Student: The target is an SCP domain-containing protein from Alphaproteobacteria, and the binder is a 70-residue minibinder.
Target sequence: MTTLPDLPKTEIAIIQMTNAFRREQKLGTLSSNKQLAAAARAYAAYLAKTGALSHTADGRSMDARVRAQGYRFCWLAENLSWRRDQKGYSTSALAGTVVTGWKNSPGHRANMASPKVTQIGVGVARAPGETPTFYSVQIMGRPPGAGCPEVPRR
Starting binder sequence: MSAWDEERDLTLPADEVEGLTIEEIRAALRERAGLDDDDDFEIMQASPAIGQNDDGEFRPGDYFIRYRRR

Computed backbone of the complex, before any changes:
């Protein structure tokens, strides 16, 4: 018996669980951003298609990918996740295990708990093949403003 | 088929696994955890992170892995 998630609903659940974690940490919630979501979905699809798992798998840096979507930023962070289980996942189970794994990892947890970010975008994609395999991309950012200048293009 | 043991966590320095596929990470995990070819294990999660520091530079975090064996 194989259970498969609704991927757009998984993306929403990841955002909700990220903001639940931030509320527990007494931080402001992150608002969804369409440009970050587009970057995250495109990268998750790329990772799922190629089987790669790195922040530079497509030959670009994270900042280049969000700039290609038109997102300007003074702060940016990215968490990735690869998950696989022969039994698959429900929507809530996939979102839960992804976020719990990030919370249990100091670098990922620090990204989600950053007081510097105000916006979020999430993408989740399923890799081809029989064993249910999912790539998740979480991008958190802050647009430029007073006291937070835009990061220059390199 | 034996039951899987509880999931275990391992972190790897990002520079040691940069650019690796899941299969290449699986080989690195086997070596680092002291598992031989006869040990049955699987990666349940692999997670790299990258964040910005106060100098504006993007710095990778450690690579987080959850795995189980039987």
């Amino acid at each position: 018996m194989t259970t498969l998630p609704d991927l757009p609903k998984t993306e929403i659940a990841i955002i909700q669980m990220t903001n639940a974690f931030r509320r527990e940490q007494k931080l402001g919630t992150l608002s969804s951003n369409k440009q970050l979501a587009a970057a995250a979905r495109a990268y998750a699809a790329y990772l799922a298609k190629t089987g790669a798992l790195s922040h530079t798998a497509d030959g670009r840096s994270m900042d280049a990918r969000v700039r290609a979507q038109g997102y300007r930023f003074c702060w940016l962070a990215e968490n990735l996740s690869w998950r696989r289980d022969q039994k698959g996942y429900s929507t809530s189970a996939l979102a839960g295990t992804v976020v719990t794994g990030w919370k249990n990892s100091p670098g990922h947890r620090a990204n989600m708990a950053s007081p510097k970010v105000t916006q979020i975008g999430v993408g989740v994609a399923r890799a081809p093949g029989e064993t249910p395999t999912f790539y998740s991309v979480q991008i958190m950012g802050r647009p430029p403003g007073a006291g937070c200048p835009e990061v220059p293009r390199r | 088929m034996s039951a899987w043991d509880e999931e275990r966590d391992l972190t790897l320095p990002a520079d040691e696994v940069e650019g690796l596929t899941i299969e290449e990470i699986r080989a690195a995990l086997r070596e680092r955890a002291g598992l031989d070819d006869d040990d049955d294990f699987e990666i349940m999660q692999a997670s790299p992170a990258i964040g910005q520091n106060d100098d504006g530079e993007f710095r990778p975090g450690d690579y987080f892995i959850r795995y189980r064996r039987r």
All the structures and binding outcomes here are computed, and none has been tested in the lab. The first step is G51Y, in the binder's second strand. True or false: compared with the current lead, which is still the starting design, this swap changes binding very little.

Tutor: True, as far as the predictions go. G51 only grazes the target's L76, A77 and N111, and Y51 does no more than that. Elsewhere the binder's E18 gains an H-bond to the target's S54, and its D54 a salt bridge with K116, yet the ranking hardly moves. A bulky aromatic ring is probably of little use where it finds no surface to cover. The starting design stays the lead.

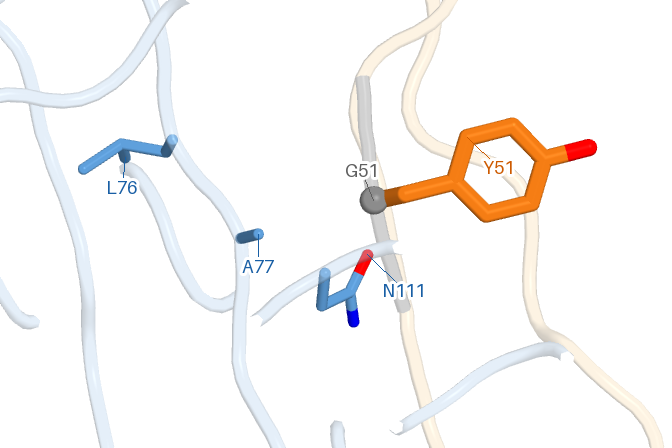
Close-up of G51Y, with the old side chain in gray, the new one in orange and the target's L76, A77 and N111 in blue. Each close-up shows one of several predicted models, with close polar atoms joined by dashes; a bond that most other predictions lack is treated as absent in the text.

Student: The next step is I22M, in the binder's first helix. Would that variant bind the target weaker than the current lead, or stronger?

Tutor: Probably neither; the two are predicted to be roughly equal. I22 rests against the target's L53 and W82, and M22 covers the same pair. Both side chains are greasy and of similar bulk, which likely explains why one can stand in for the other. The lead is unchanged.

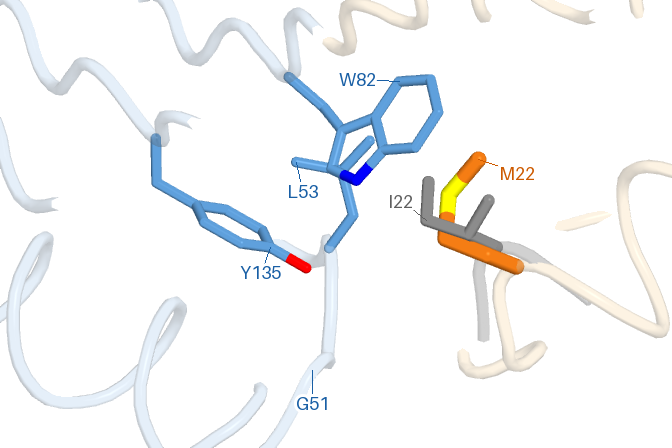
Close-up of I22M beside the target's G51, L53, W82 and Y135.

Student: This step makes three swaps at once: E18I in a loop, Q45D in strand 2 and R66K in strand 3. I'd like your view on it: do they make the binder stick better to the target?

Tutor: No, binding is predicted to get worse. In the lead, E18 H-bonds to the target's T56, Q45 H-bonds to S81 and R83 and lies along R83, and R66 has only slight contact with R83 and N104. In the variant, none of the three new side chains is placed with any confidence, so the contacts can't say what went wrong. Nor can the loss be pinned on one swap, since all three came together. The lead stays as it was.

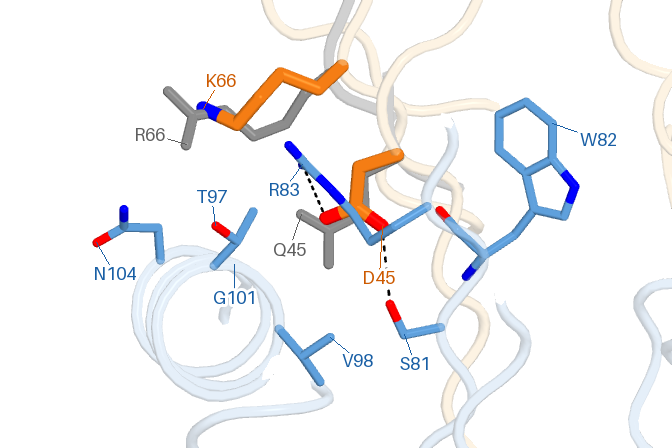
Close-up of Q45D and R66K near the target's S81, W82, R83, T97, V98, G101 and N104.

Student: Back to helix 1, with I22V. Would this be a stronger or a weaker candidate for binding the target?

Tutor: Neither; it is expected to be equivalent. V22 still sits against the target's L53 and W82, as I22 does. Valine is a little smaller but just as greasy, so the contact probably keeps its character. With methionine also level here, this position looks tolerant of apolar side chains. The lead doesn't change.

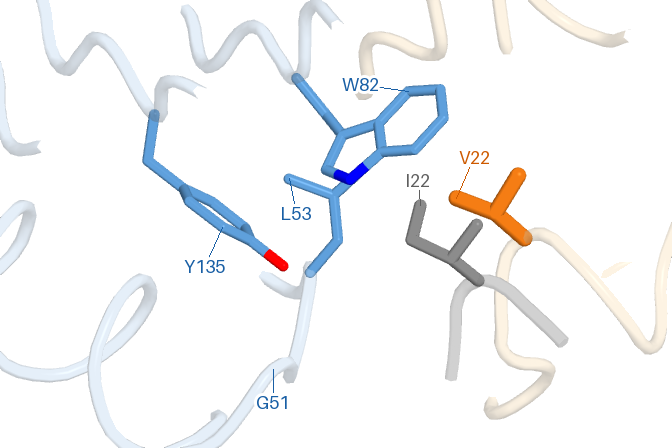
Close-up of I22V beside the target's G51, L53, W82 and Y135.

Student: Now I50E, in strand 2, which puts a negative charge where there was a greasy side chain. True or false: binding to the target changes very little.

Tutor: True, by the predictions. The backbone at position 50 keeps its H-bonds to the target's H55, N111 and E78, and the side chain still lies against H55 and M62. What goes is the isoleucine's contact with E78, which now has a like charge close by. That should be unfavorable, but the retained backbone bonds may be enough to hold the strand in place. The lead stands.

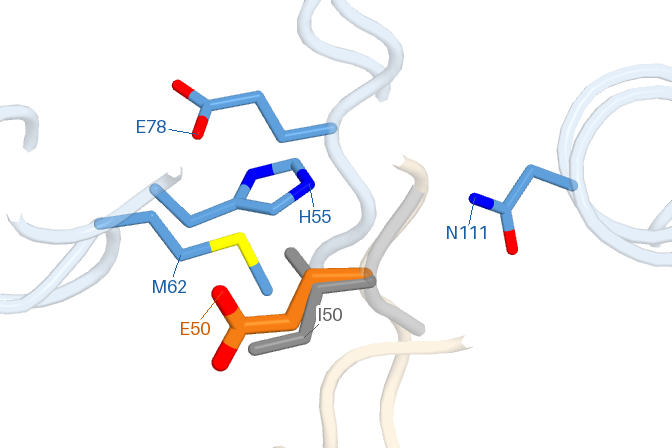
Close-up of I50E among the target's H55, M62, E78 and N111.

Student: Another triple: A49S and I50Q in strand 2, with N53K in the loop that follows. Would this variant bind the target weaker than the current lead, or stronger?

Tutor: Stronger, most likely, so all three swaps are carried forward. S49 stays against the target's H108, and its backbone now H-bonds to H108 as well as H55. Q50 keeps the backbone bonds to H55, N111 and E78 and the contact with H55 and M62, but no longer touches E78. K53, like N53 before it, only brushes W75. A polar, uncharged side chain may suit the surroundings of position 50, but the three swaps were never separated, so none can claim the credit.

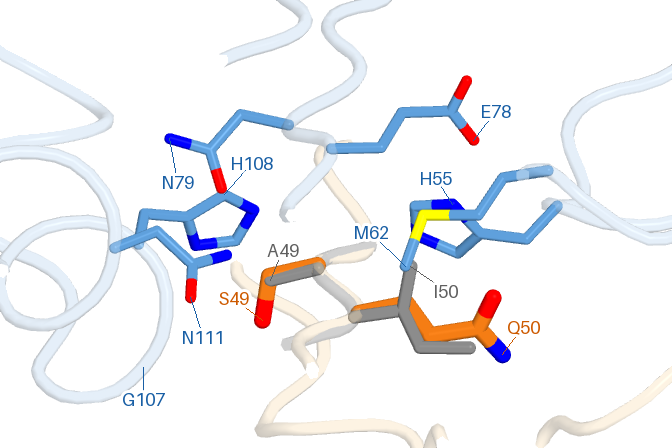
Close-up of A49S and I50Q, with the target's H55, M62, E78, N79, G107, H108 and N111.

Student: From that new lead, P48I, also in strand 2. Does it make the binder stick better to the target?

Tutor: Yes, it is predicted to improve binding, and I48 joins the lead. Oddly, the contacts at the position are the same before and after: the side chain lies against the target's L53, H55 and L80, and the backbone H-bonds to H55, H108 and L80. So the contacts don't explain the gain. One possible reason is that isoleucine is at home in a strand, while proline is rigid and fits strands poorly.

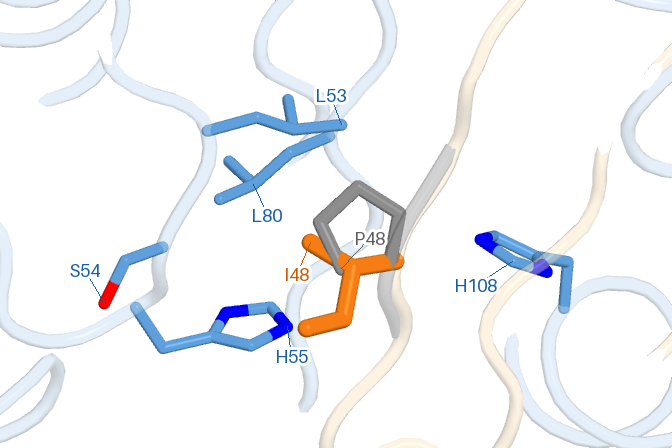
Close-up of P48I against the target's L53, S54, H55, L80 and H108.

Student: Next is Q45H, in strand 2. Would this be a stronger or a weaker candidate than the current lead?

Tutor: Neither; it is modelled as about equivalent. Q45 H-bonds to the target's R83 and lies along it; H45 keeps the second contact but loses the H-bond. The binder's E7 also loses its salt bridge with R83, while I22 gains contact with G51 and L53. These gains and losses may roughly cancel. The lead stays put.

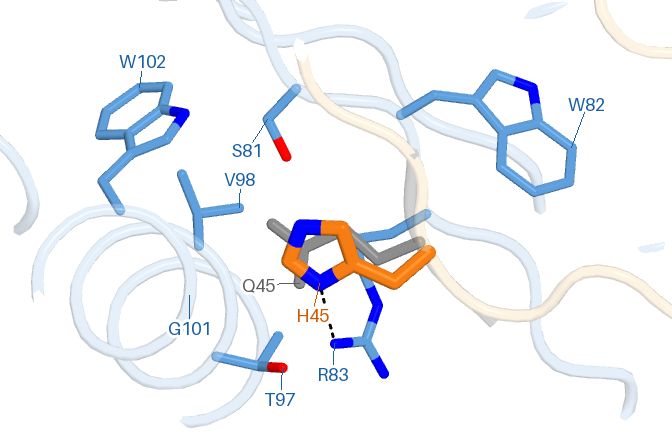
Close-up of Q45H near the target's S81, W82, R83, T97, V98, G101 and W102.

Student: This step has Q45H again, now with F64L and R68N, both in strand 3. True or false: compared with the current lead, binding changes very little.

Tutor: False; binding is predicted to deteriorate, and by a wide margin. F64 covers the target's G101, N104 and S105, whereas L64 reaches only S105. R68 forms a salt bridge with D85, and N68, which has no charge, makes no steady contact at all. Q45H came out level by itself, so the damage more likely comes from the two strand 3 swaps, though this step can't tell them apart. The lead is kept.

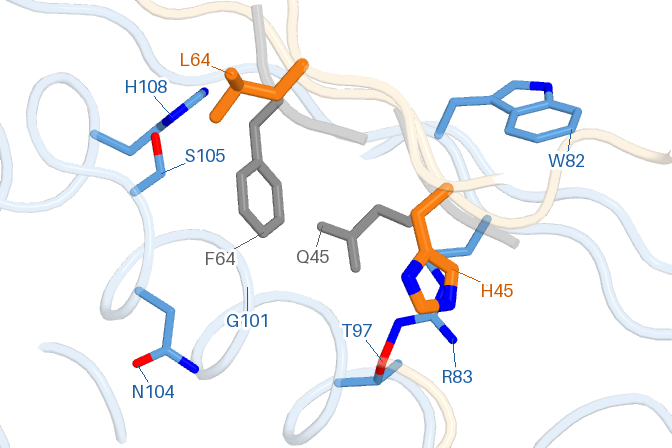
Close-up of Q45H and F64L, with the target's W82, R83, T97, G101, N104, S105 and H108.

Student: Then R68K alone, which keeps the positive charge. Would it bind the target weaker than the current lead, or stronger?

Tutor: Weaker, most likely. K68 carries the same charge as R68, yet in the model it loses the salt bridge with the target's D85 and settles on nothing steady. Charge alone, then, doesn't seem to be enough; arginine's larger, flatter charged group may be better at holding on to D85. The lead keeps its arginine.

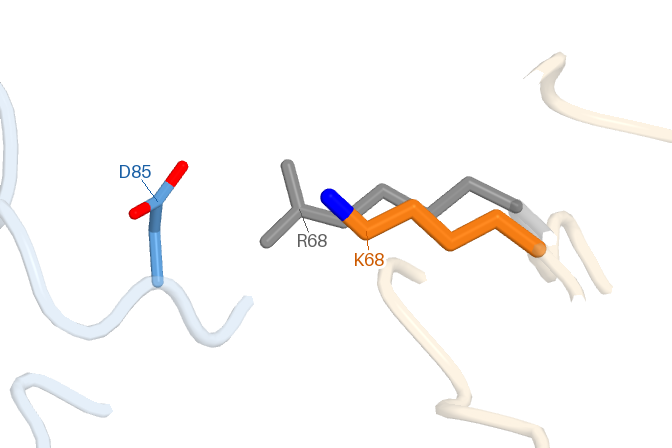
Close-up of R68K and the target's D85.

Student: On to the loop after strand 2, with Q52E. Does this swap make the binder stick better to the target?

Tutor: No, it is predicted to make binding much worse. The side chain of Q52 H-bonds to the target's backbone at C74 and L76, and its own backbone bonds to that of L76. E52 loses all of this and keeps only its contact with W75. Nearby, the binder's D54 loses its salt bridge with K116, and F58 its contact with F73. A charged acid is probably a poor replacement for a neutral amide here. The lead is unchanged.

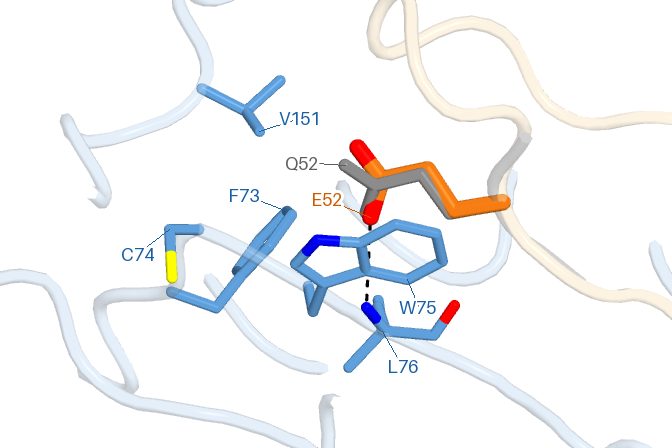
Close-up of Q52E beside the target's F73, C74, W75, L76 and V151.

Student: Now E7R, in a loop near the binder's start, which reverses a charge. Would this be a stronger or a weaker candidate?

Tutor: Weaker, according to the predictions. E7 forms a salt bridge with the target's R83, while R7 has no steady partner. Two positive charges should repel each other, which is the likeliest reason for the loss. The binder's Q45 loses its H-bond to R83 as well. The lead keeps E7.

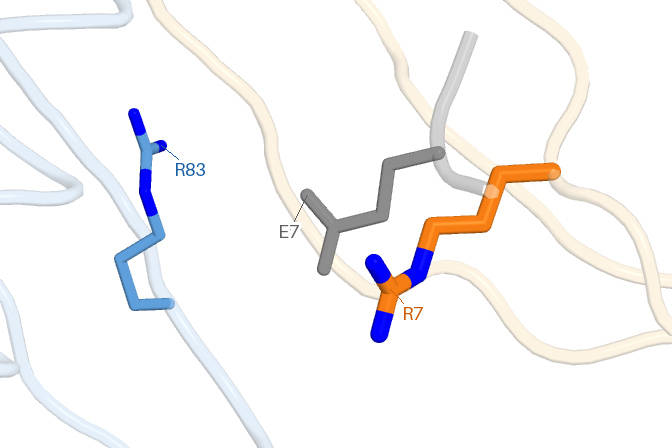
Close-up of E7R and the target's R83.

Student: M44Q, at the start of the strand 2 stretch that pairs with the target. True or false: binding changes very little.

Tutor: False; binding is predicted to deteriorate. The backbone bond between position 44 and the target's R84 survives, but the methionine's contact with D85 does not. Glutamine is more polar than methionine and may pay more for being buried, though that is only a guess. The lead still has M44.

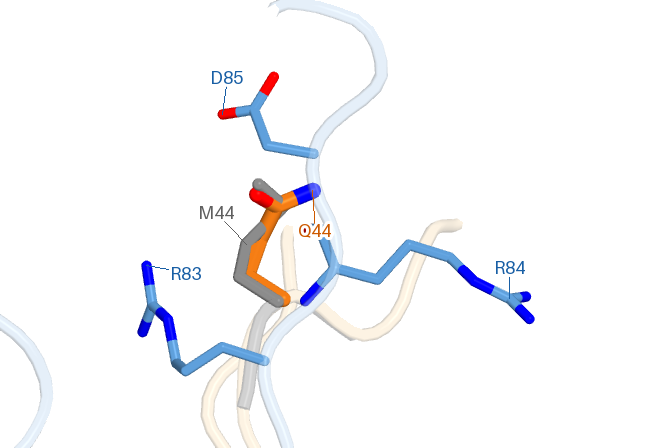
Close-up of M44Q by the target's R83, R84 and D85.

Student: Q50N takes just one carbon out of the side chain that came in earlier. Would it bind the target weaker than the current lead, or stronger?

Tutor: Weaker, most likely, and by a lot. At the position itself nothing seems to change: N50 keeps the backbone bonds to the target's H55, N111 and E78, and the contact with H55 and M62. The losses are elsewhere, including the binder's E7 salt bridge with R83 and I48's contact with L53. The contacts don't really account for so large a drop, though the shorter side chain may simply fill the site less well. Q50 remains in the lead.

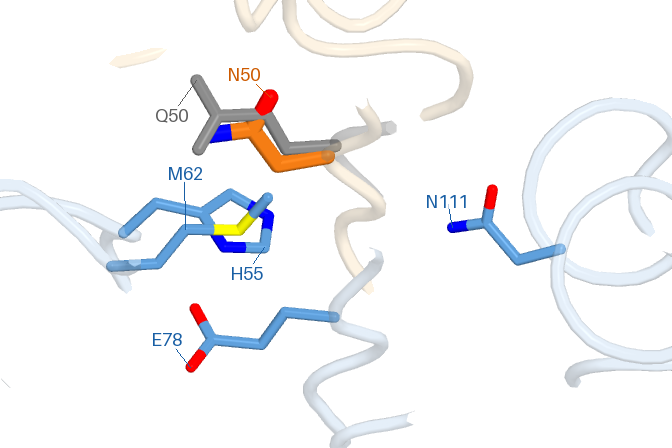
Close-up of Q50N among the target's H55, M62, E78 and N111.

Student: Position 52 again, this time with the opposite charge: Q52K. Does that make the binder stick better?

Tutor: No, binding is predicted to get worse. As with glutamate, the H-bonds to the target's C74 and L76 vanish, and only the contact with W75 is left. The binder's F58 also lets go of F73. Since either charge costs binding, the likely need is for glutamine's neutral amide. The lead holds.

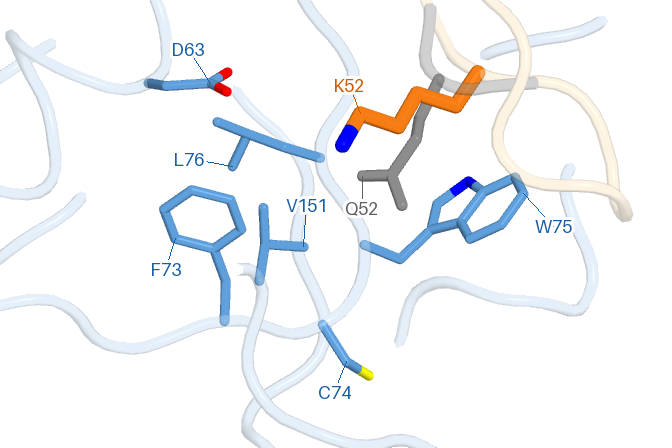
Close-up of Q52K with the target's D63, F73, C74, W75, L76 and V151.

Student: In strand 3, Y63N. Would this variant be a stronger or a weaker candidate for binding the target?

Tutor: Weaker, it seems, and the predicted loss is large. Y63 lies against the target's L53, while N63 leaves it and has only slight contact with H108. The binder's E18 picks up new contacts with S54 and H55, but they don't make up for it. A small polar side chain probably can't replace the greasy surface of an aromatic ring. Y63 stays.

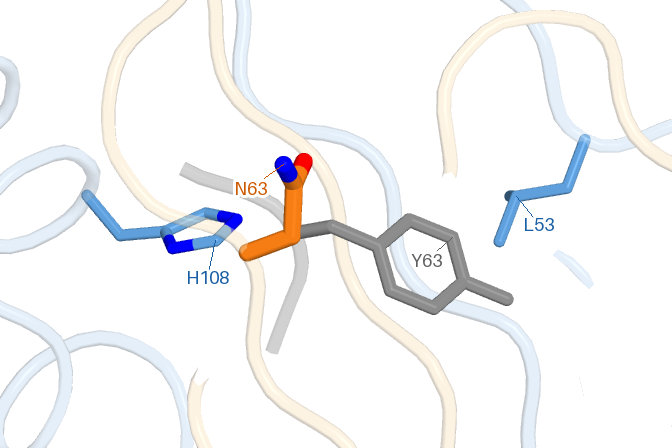
Close-up of Y63N, with the target's L53 and H108.

Student: Three swaps together: I22V in helix 1, Q52H in the loop and D62P in strand 3. True or false: compared with the current lead, binding changes very little.

Tutor: False; binding is expected to deteriorate. H52 keeps an H-bond to the backbone of the target's C74 but loses the one its side chain made to L76. D62 H-bonds to S105 and to the backbone of G107, and P62, with no polar side chain to offer, makes no steady contact. I22V was neutral in the starting design, so suspicion falls on the other two, but nothing here separates them. The lead is kept.

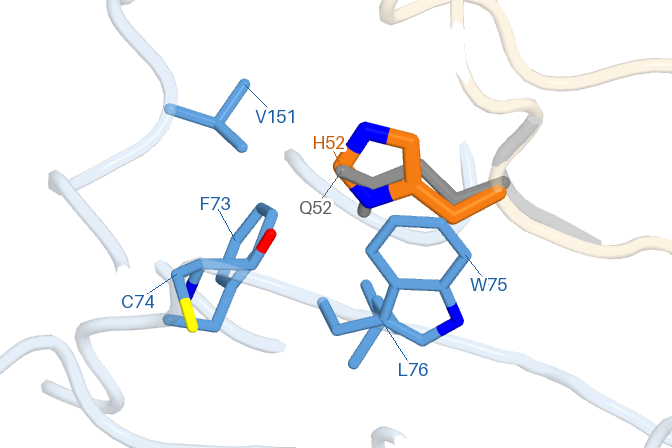
Close-up of Q52H beside the target's F73, C74, W75, L76 and V151.

Student: I48T returns to position 48 in strand 2. Would it bind the target weaker than the current lead, or stronger?

Tutor: Stronger, most likely, so T48 replaces I48 in the lead. T48 keeps every contact I48 had: L53, H55 and L80 on the target, plus the same backbone bonds. Around it, the binder's T21 and I22 gain contact with G51, and I22 with L53, while E7 and Q45 lose their bonds to R83. The contacts give no clear reason for the gain; threonine suits strands as isoleucine does, and its hydroxyl may sit better near polar neighbors.

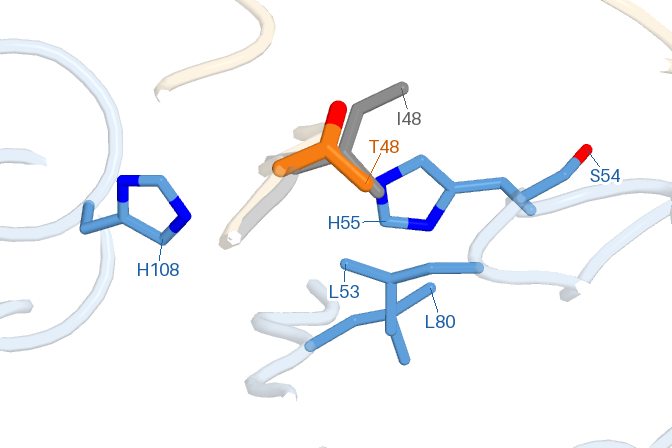
Close-up of I48T against the target's L53, S54, H55, L80 and H108.

Student: So which design is the overall best, and how does it differ from the start?

Tutor: It is this lead, with P48T, A49S, I50Q and N53K, and it is predicted to bind far better than the starting design.
Final binder sequence: MSAWDEERDLTLPADEVEGLTIEEIRAALRERAGLDDDDDFEIMQASTSQGQKDDGEFRPGDYFIRYRRR

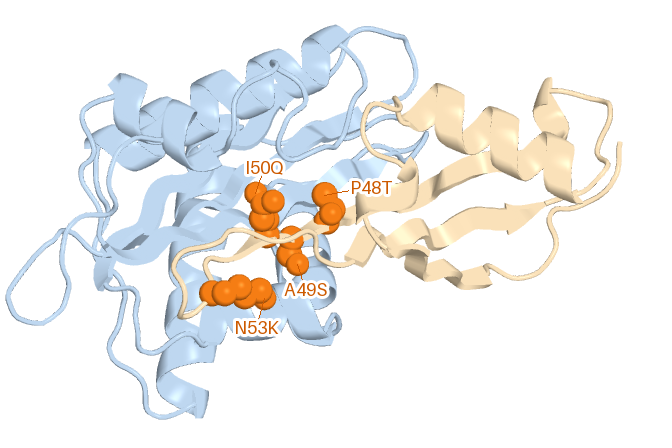
The whole final complex, with the target in pale blue, the binder in pale orange and the side chains that differ from the start as orange spheres.

Student: What does this target want from a binder, then?

Tutor: The predictions favor a strand laid along the target's own edge, with binder positions 44 to 50 bonding backbone to backbone from R84 down to E78. Within it, position 48 favors a side chain that suits a strand, threonine over isoleucine and isoleucine over proline. Position 50 favors glutamine and should not be cut to asparagine; serine at 49 and lysine at 53 came in alongside that glutamine, so their own worth is unknown.

Around the strand, position 52 wants glutamine's neutral amide for the backbone of C74 and L76, and either charge hurts. Position 63 wants a tyrosine against L53, not a small polar side chain. Position 68 wants arginine facing D85, as even lysine falls short. Position 44 favors methionine over glutamine, and position 7 should not turn positive near R83. Still, the final model lacks both the E7 bridge to R83 and the M44 contact with D85, so neither contact looks indispensable.

Some positions are forgiving: 22 accepts isoleucine, valine or methionine against L53 and W82, 45 accepts histidine, and 51 gains nothing from bulk. F64 and D62 are best left alone, but with less certainty, because they changed only in company.